Nanobody mutations at a helical site on a DUF3572 family protein

The target is a DUF3572 family protein from an unclassified Methylobacterium, and the sequence used may be one domain of it. The binder is a nanobody of 118 residues, numbered here sequentially along the chain.

Target sequence: MNRKSLQDDGSTRATAADHNLAVDVLGWMVADEDRLFPFLNATGLSPEDVRASLSDPAFLVGVLDHVMGDEPVLLACAQGLDIKPERIAAAWRRLSPQQSDEF

Starting binder sequence: EVQLVESGGGLVQPGGSLRLSCAASGYIDDDYLMGWYRQAPGKGREFVAAILRSDNAFYADSVKGRFTISRDNSKNTVYLQMNSLRAEDTAVYYCAAVDLGSLYYRYWGQGTQVTVSS

Computed backbone of the complex, before any changes:
Amino acid sequence: MNRKSLQDDGSTRATAADHNLAVDVLGWMVADEDRLFPFLNATGLSPEDVRASLSDPAFLVGVLDHVMGDEPVLLACAQGLDIKPERIAAAWRRLSPQQSDEF
Amino acid sequence: EVQLVESGGGLVQPGGSLRLSCAASGYIDDDYLMGWYRQAPGKGREFVAAILRSDNAFYADSVKGRFTISRDNSKNTVYLQMNSLRAEDTAVYYCAAVDLGSLYYRYWGQGTQVTVSS
């Protein structure tokens, strides 16, 4: 009965769309210092130490971690980007390093 | 190596409309965030609107529903359509391009004055 897609991407496999969404979240956050500075403070990064790379998965996961860890920020981001918060959560899950053993 | 030139500012009555343009003189690829900021007298700079390479746009709450940002890639130009203008929209409006790959590197225009007054 499962009508789920049989696209065998390994369930935790990130897509280019997930990467692009993480970049959009970064853009949303960077556009407003009130959003950017709490992220820098939470990670311990200084402005001079941050060399963000759009190809760096660890950095993009860190951006999503920050948003996912603060529900008001998550909801504001989703509203700002005109997407559902579940789409952000799905990208976060697929982009995060996974060490689960199925449980 | 990228310069941004704003135009379209001016004096307008409350409830009126203006359309700002920001033309880039160099190449701005899809990894740049293009946006508008403004600074009213006696206030700090504040975010107004931005458009992402995905063409998703987002706005400050104070302008949502009244302002629309758009992009014409063939002219390397970003626009801000400002409708239902209010006195509190009076400010110098700045175009910005942010290189998301380096986070802190930003190109700024010189600004264009928008004055909403009867």

Every structure and outcome below was computed by a structure prediction model; none has been tested at the bench.

The starting design sat on a largely helical surface. The target offered a greasy patch (Leu26, Val30, Leu40, Val50, Leu54), with Pro47 at one side and the acidic Asp24 at another. Binder CDR3 covered much of the patch through Val98, Leu100, Leu103 and Tyr104, while Arg106 hydrogen-bonded to the backbone of target Val30. In CDR2, Ser54 and Asn56 hydrogen-bonded to Asp24, and Phe58 lay against Gly27, Trp28 and Ala31. In each trial, mutations were made to the working design, meaning the best so far, and were kept only if the mutant was predicted to be better.

The binder with p.Val98Trp + p.Gly101Val + p.Tyr104Ile was predicted to underperform the working design by a wide margin, so the starting design stayed. All three positions are in CDR3. Val98 had rested on target Val30, Tyr104 had covered Leu40 and Pro47, and Gly101 had only grazed the target. The model found no binding arrangement it could trust, so the new contacts are unknown. One possible reason is that tryptophan was too bulky for the space valine had filled.

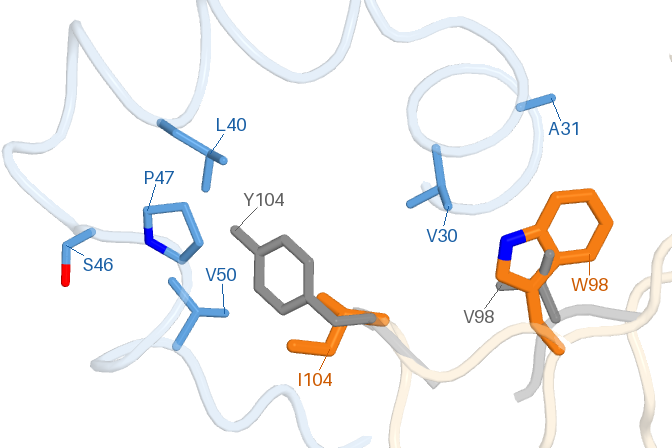
Close-up of p.Val98Trp and p.Tyr104Ile laid onto the earlier design's pose, old side chains gray, new ones orange and target residues blue, including Val30, Leu40 and Pro47. Throughout, dashed lines are the polar contacts of just the one model drawn; the text follows the consensus of the predictions, so the two can differ.

The model suggested that p.Leu33Ile + p.Asn56Asp + p.Phe58Arg left affinity for the target far lower than before, and the mutations were dropped. Leu33, in CDR1, had touched Gly27 and Ala31; Asn56 and Phe58 are the CDR2 residues described above. Again no pose was trustworthy. The aspartate at 56 probably repelled target Asp24, since both carry negative charge, though the three changes cannot be separated.

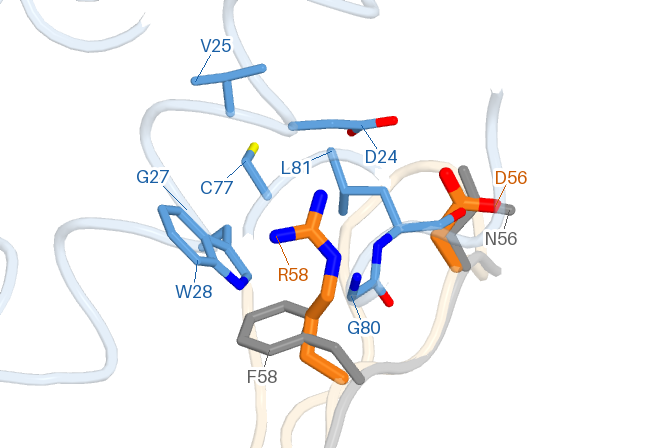
Close-up of p.Asn56Asp and p.Phe58Arg laid onto the earlier design's pose, with target residues including Asp24, Gly27, Trp28 and Leu81.

With p.Asp31Tyr + p.Tyr104Leu in place, the binder appeared to outbind the working design, and this mutant became the new one. Asp31, in CDR1, had rested on target Leu54; Tyr31 reached both Val23 and Leu54. Leu104 kept Leu40 and Pro47 and added Leu36 and Phe37. A backbone-to-backbone hydrogen bond also formed between Gly101 and Val50, while Leu33 lost Gly27. Replacing a charged side chain and a polar one with greasier ones plausibly suited this patch, but the pair was tested together.

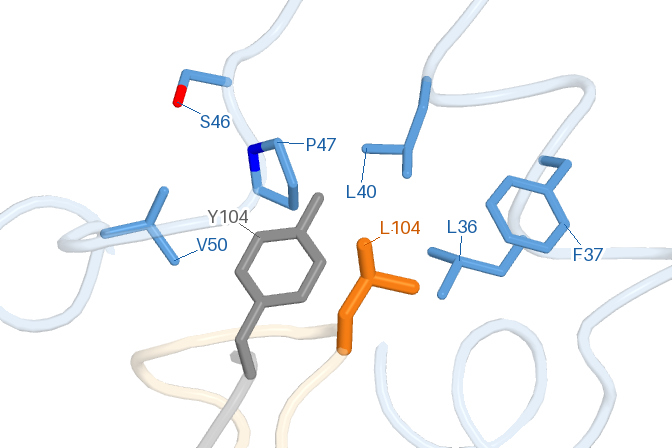
Close-up of p.Tyr104Leu, with target residues including Leu36, Phe37, Leu40 and Pro47.

For the variant p.Leu100Phe + p.Leu104Tyr, predicted target affinity was lower than the working design's, and it was not kept. In CDR3, Leu100 had packed against Gly27 and Val30; Phe100 turned to Leu54 instead. Tyr104, the starting residue restored, held only Pro47. Phe58 gained Gly27 and Leu103 gained Val30, which evidently did not compensate. The likely cost was the greasy contact that Leu104 had made with Leu36, Phe37 and Leu40.

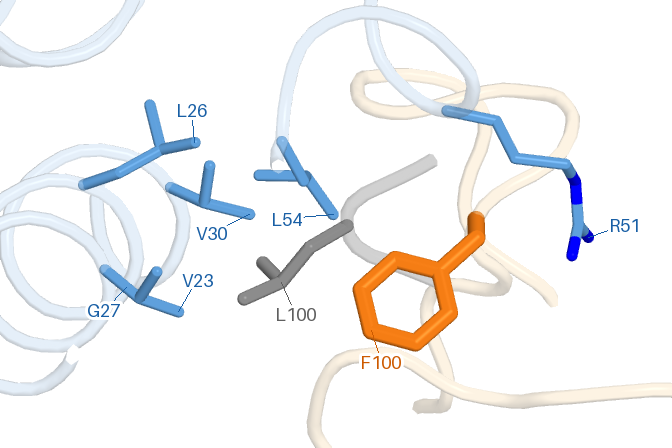
Close-up of p.Leu100Phe, with target residues including Gly27, Val30 and Leu54.

The binder with p.Tyr31Gly + p.Ser102Trp was predicted to underperform the working design, which was retained. Without a side chain, Gly31 hardly met Leu54 and lost Val23. Trp102, in CDR3, made only slight contact with Val50. Salt bridges from binder Asp29 and Asp99 to target Arg51 disappeared, as did the Gly101 backbone bond to Val50, while Leu33 regained Gly27. Losing the tyrosine's contact surface probably hurt, although the tryptophan may share the blame.

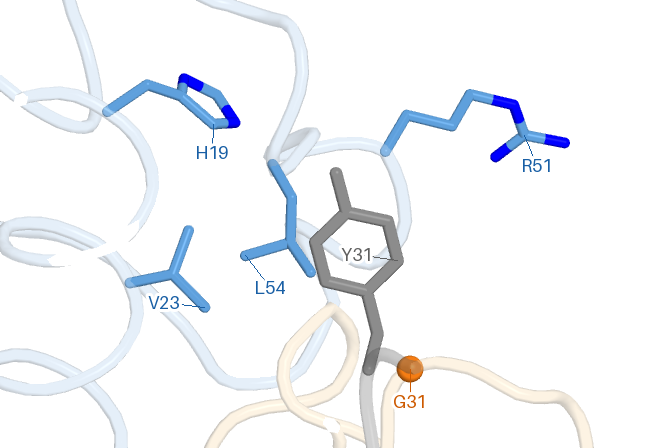
Close-up of p.Tyr31Gly, with target residues including Val23, Arg51 and Leu54.

The model suggested that p.Tyr31Phe + p.Arg106Ile left affinity far lower than before, so neither mutation was carried forward. Tyr31 had covered Val23 and Leu54, and Arg106, late in CDR3, had hydrogen-bonded to the backbone of Val30. No reliable pose emerged. Phenylalanine is close to tyrosine in size, whereas isoleucine's side chain cannot hydrogen-bond at all, so the second change is the likelier culprit, though this remains a guess.

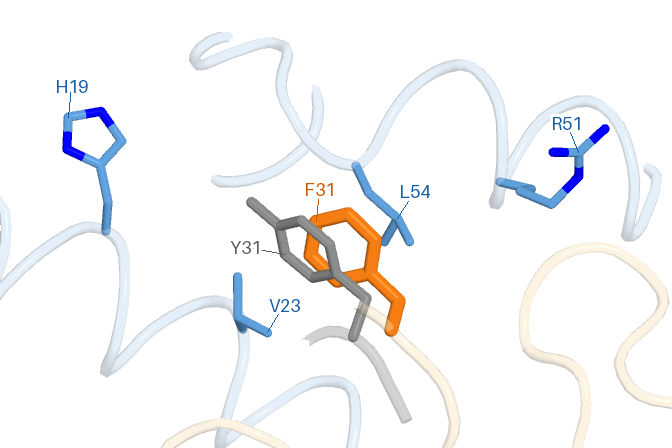
Close-up of p.Tyr31Phe, with target residues including Val23, Arg51 and Leu54.

With p.Val98Ile + p.Gly101Trp + p.Leu103His in place, the binder appeared to underperform the working design badly, and it was set aside. All three mutations are in CDR3. Ile98 still met Val30, Trp101 lay on Arg51, and His103 exchanged Leu26, Pro47 and Val50 for Glu48. The whole pose shifted: Arg106 gained a salt bridge with Glu33, but Tyr31 lost Val23 and Phe58 lost Ala31. A polar histidine was probably a poor replacement for leucine among greasy neighbors.

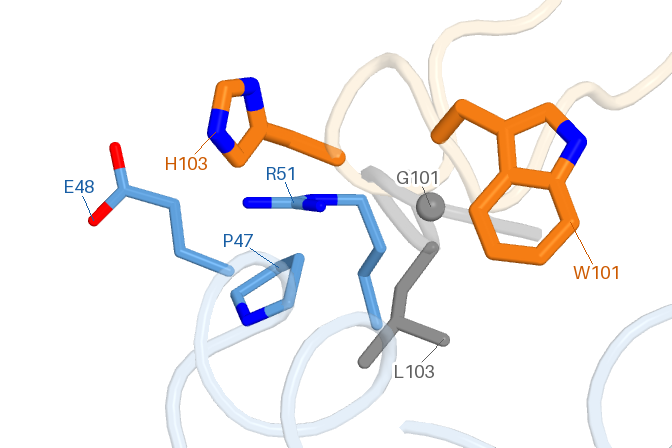
Close-up of p.Gly101Trp and p.Leu103His, the old binder laid onto the new pose, with target residues Pro47, Glu48 and Arg51.

For the variant p.Tyr31Leu + p.Leu103Val, predicted affinity was again lower than the working design's, and that design stayed. Leu31 held no lasting contact, where Tyr31 had met Val23 and Leu54. Val103 touched Val30, Leu36 and Pro47 but gave up Leu26 and Val50. The Asp29 salt bridge with Arg51 and the Gly101 backbone bond to Val50 were also lost. Both new side chains are smaller, which may have left the patch less well covered.

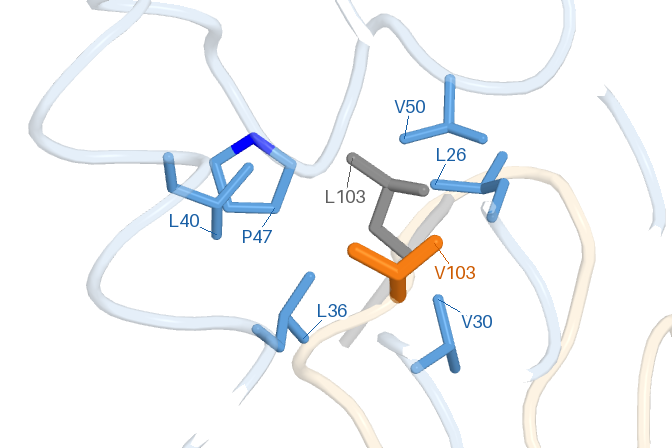
Close-up of p.Leu103Val, with target residues including Leu26, Val30, Leu36 and Val50.

The binder with p.Gly101Ser + p.Leu103Ile was predicted to outbind the working design, and it took over that role. Ser101 barely met Arg51, while Ile103 packed against Val30 and Val50. The pose shifted, costing Tyr31 its contacts and Asp29 its salt bridge. In exchange, Tyr32 in CDR1 hydrogen-bonded to the backbones of Val23 and Gly27 and lay on Leu26. These new bonds plausibly helped, but the contacts do not show which mutation brought them about.

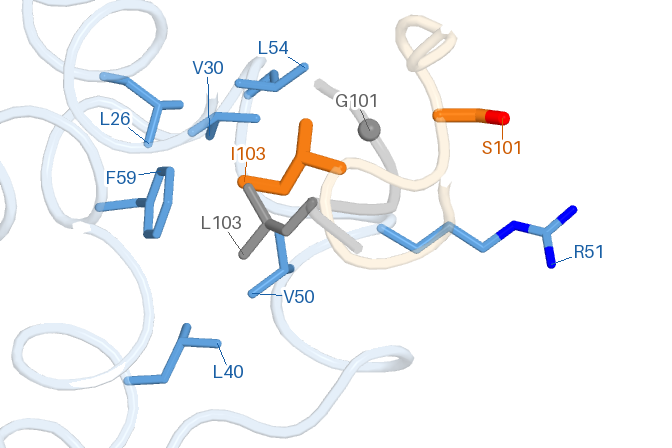
Close-up of p.Gly101Ser and p.Leu103Ile, with target residues including Val30, Val50, Arg51 and Leu54.

The model suggested that p.Phe58Met + p.Leu104Thr + p.Arg106Leu left affinity far lower than before, and all three were discarded. Phe58 had been covering Trp28, Gly80 and Leu81; Leu104 had covered Leu36, Leu40, Pro47 and Val50. Arg106 now had a salt bridge with Glu33 besides its bond to the Val30 backbone. The mutant gave no dependable pose. Leucine at 106 could supply neither charge nor hydrogen bond, a probable part of the loss.

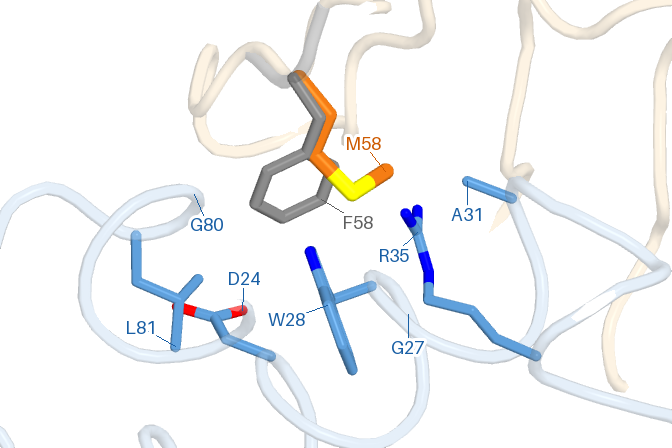
Close-up of p.Phe58Met laid onto the earlier design's pose, with target residues including Trp28, Gly80 and Leu81.

With p.Ser101Gly + p.Leu104Tyr in place, the binder appeared to underperform the working design by a large margin, and it was rejected. Both positions went back to their starting residues. Gly101 still only brushed the target, and Tyr104 kept Leu40 and Pro47 but lost Leu36 and Val50. Tyr32 lost both backbone hydrogen bonds, while Leu33 and Leu100 gained small contacts. Polar tyrosine was probably less at home than leucine in this greasy spot.

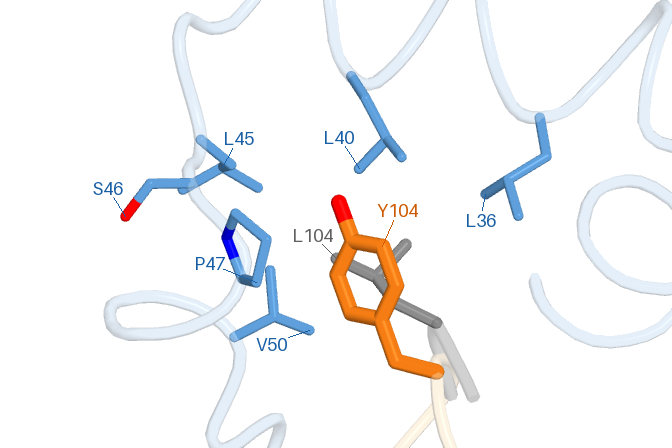
Close-up of p.Leu104Tyr, with target residues including Leu36, Leu40, Pro47 and Val50.

For the variant p.Ser54Met + p.Leu104Met, predicted affinity was lower than the working design's, which was kept. Ser54 had hydrogen-bonded to Asp24; Met54 found no steady partner. Met104 held only Pro47. Tyr31 returned to Val23 and Leu54, but the Tyr32 bonds vanished. Methionine's side chain cannot replace serine's hydrogen bond to an acidic residue, a likely part of the cost.

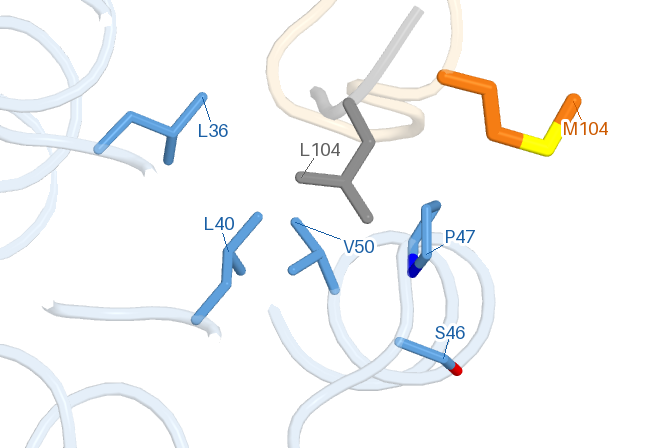
Close-up of p.Leu104Met, with target residues including Leu36, Leu40, Pro47 and Val50.

The binder with p.Tyr32Phe + p.Ser54Ala was predicted to underperform the working design, and it went no further. Tyr32 had bonded to the backbones of Val23 and Gly27, and Ser54 to Asp24; neither replacement kept a steady contact. Arg53 did form a salt bridge with Asp24, but Leu52 lost Asp24 and Gly27. Each mutation removed a hydroxyl group, so lost hydrogen bonding is the natural inference.

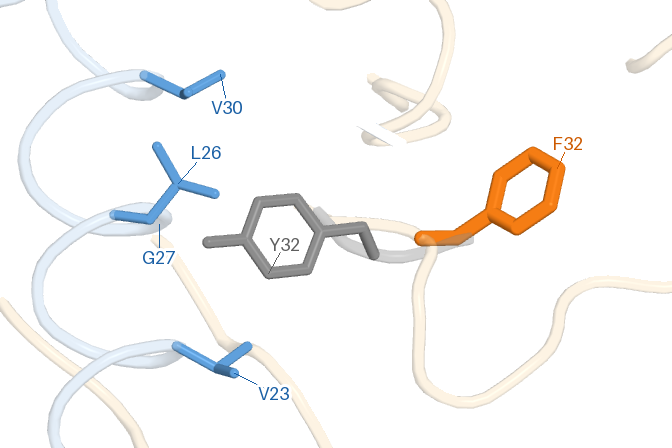
Close-up of p.Tyr32Phe, with target residues Val23, Leu26, Gly27 and Val30.

The model suggested that p.Ser54Val + p.Ser101Tyr + p.Leu104Val left affinity lower than before, so the working design was unchanged. Val54 lost Asp24, Tyr101 gained Leu54, and Val104 kept Pro47 alone. Arg53 again paired with Asp24, yet the Tyr32 bonds were gone. Valine is smaller than leucine, which may explain the poorer coverage at 104.

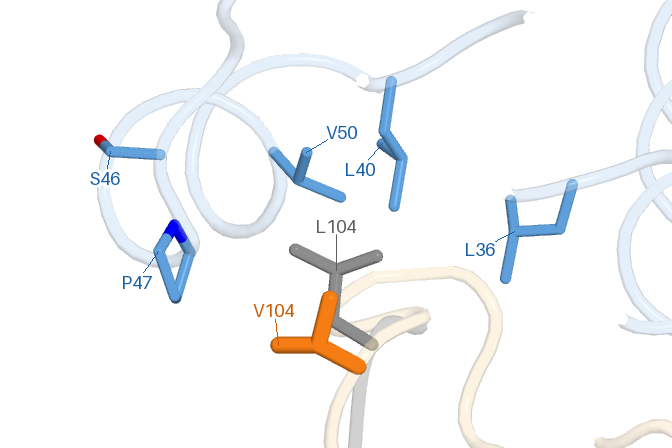
Close-up of p.Leu104Val, with target residues including Leu36, Leu40, Pro47 and Val50.

With p.Leu100Phe + p.Arg106Tyr in place, the binder appeared to fall far short of the working design, and it was not adopted. Phe100 settled on Leu54, which Leu100 had barely met. Tyr106 kept the hydrogen bond to the Val30 backbone but lost the packing there and the salt bridge with Glu33. The missing positive charge is a reasonable suspect.

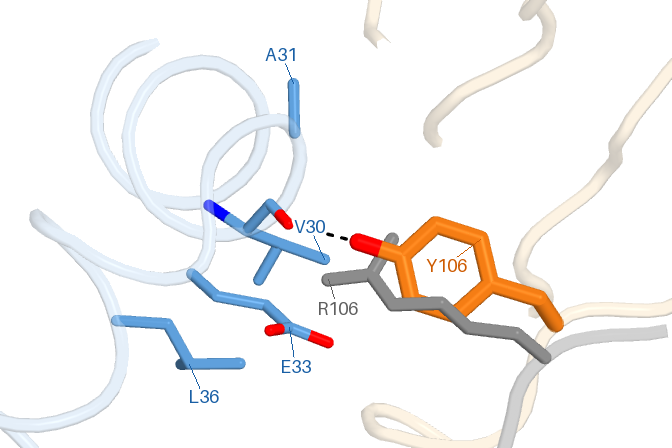
Close-up of p.Arg106Tyr, with target residues including Val30, Ala31 and Glu33.

For the variant p.Asp29Ser + p.Asp55Gly + p.Ser102Asp, predicted target affinity was higher than the working design's, and it became the new one. Positions 29 (CDR1) and 55 (CDR2) had no steady contact before or after. In CDR3, Asp102 packed against Arg51 and formed a salt bridge with it, where Ser102 had done neither. Asn56 gained Leu81 and Ile103 gained Phe59. Opposite charges at 102 and Arg51 offer a plausible reason, though the other two mutations may have contributed.

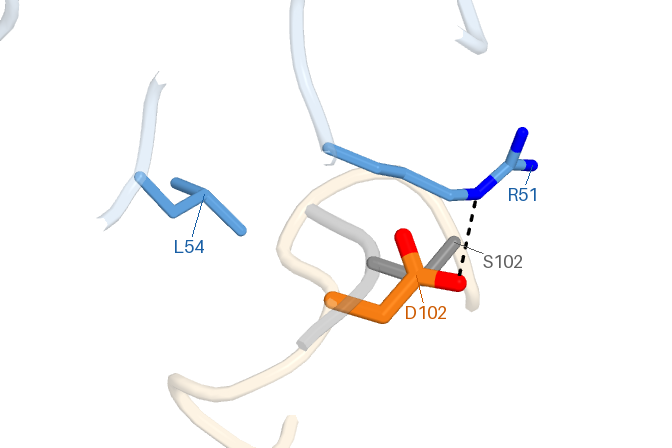
Close-up of p.Ser102Asp, with target residues Arg51 and Leu54.

The binder with p.Ile103Thr + p.Arg106Gly was predicted to underperform the working design severely, and the mutations were abandoned. Ile103 had covered Leu26, Val30, Val50, Leu54 and Phe59, and Arg106 had held Val30 and Glu33. No credible pose resulted. Threonine is more polar than isoleucine and glycine has no side chain, so both anchors were probably weakened.

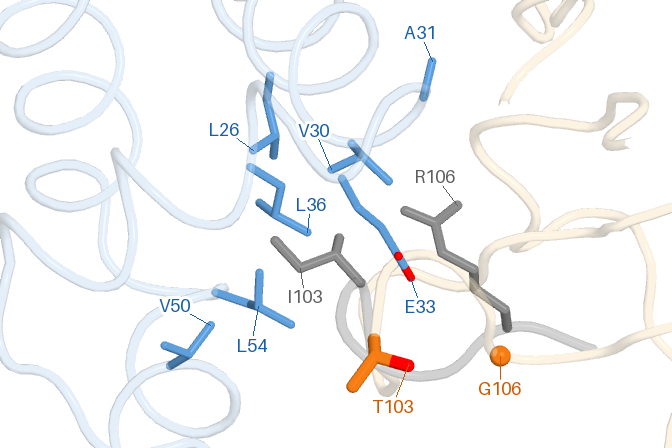
Close-up of p.Ile103Thr and p.Arg106Gly laid onto the earlier design's pose, with target residues including Val30, Glu33, Val50 and Leu54.

The model suggested that p.Ala50Phe + p.Ser101Phe + p.Leu104Tyr left affinity far lower than before, and the working design stood. Phe50, in CDR2, packed against Ala31, Phe101 against Arg51 and Leu54, and Tyr104 gained a hydrogen bond to the backbone of Leu45. Tyr32, however, lost its bonds to Val23 and Gly27. The added contacts do not explain so large a drop; the lost bonds may be part of it.

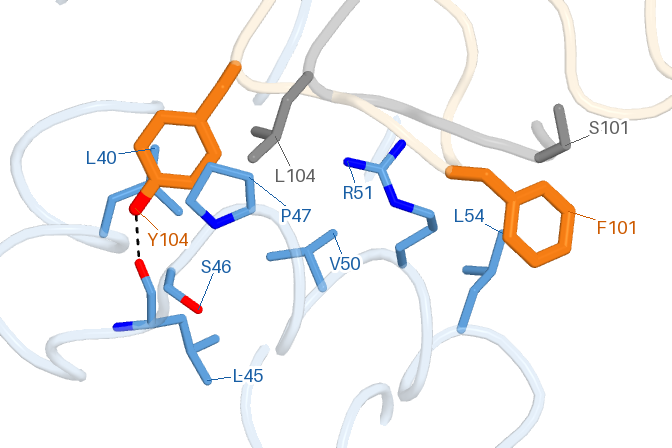
Close-up of p.Ser101Phe and p.Leu104Tyr, with target residues including Leu40, Leu45, Pro47, Arg51 and Leu54.

The best design overall was therefore the mutant with p.Asp29Ser + p.Asp55Gly + p.Ser102Asp, which also carried p.Asp31Tyr, p.Gly101Ser, p.Leu103Ile and p.Tyr104Leu from earlier. It was predicted to be far better than the starting design, with a confidently modelled interface.

Final binder sequence: EVQLVESGGGLVQPGGSLRLSCAASGYISDYYLMGWYRQAPGKGREFVAAILRSGNAFYADSVKGRFTISRDNSKNTVYLQMNSLRAEDTAVYYCAAVDLSDILYRYWGQGTQVTVSS

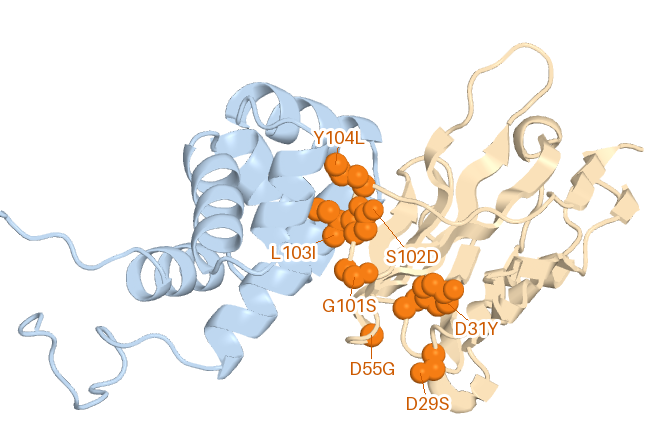
The whole final complex, target pale blue and binder pale orange, with side chains that differ from the start as orange spheres.

What does this target want from a binder? The predictions favor a greasy CDR3 center with charged or polar contacts around it. At 103, isoleucine did best, while valine, histidine and threonine all came in losing mutants. At 104, leucine was favored over tyrosine, isoleucine, threonine, methionine and valine. Arg106 looks valuable for Val30 and Glu33: isoleucine, leucine, tyrosine and glycine there all coincided with large predicted losses. Asp102 suits the positive Arg51. Near Asp24, Ser54 is worth keeping, since methionine, alanine and valine each lost its hydrogen bond, and a negative charge at 56 is best avoided. Tyr32 is favored for its bonds to the Val23 and Gly27 backbones, and Phe58 for covering Trp28, Gly80 and Leu81. Large side chains at 101 never appeared in a winning mutant, nor did phenylalanine at 100. Tyrosine at 31 came in with a gain, but it had no steady contact in the final design, so its role is uncertain. Every mutant combined at least two mutations, so these are preferences to test one at a time, not settled rules.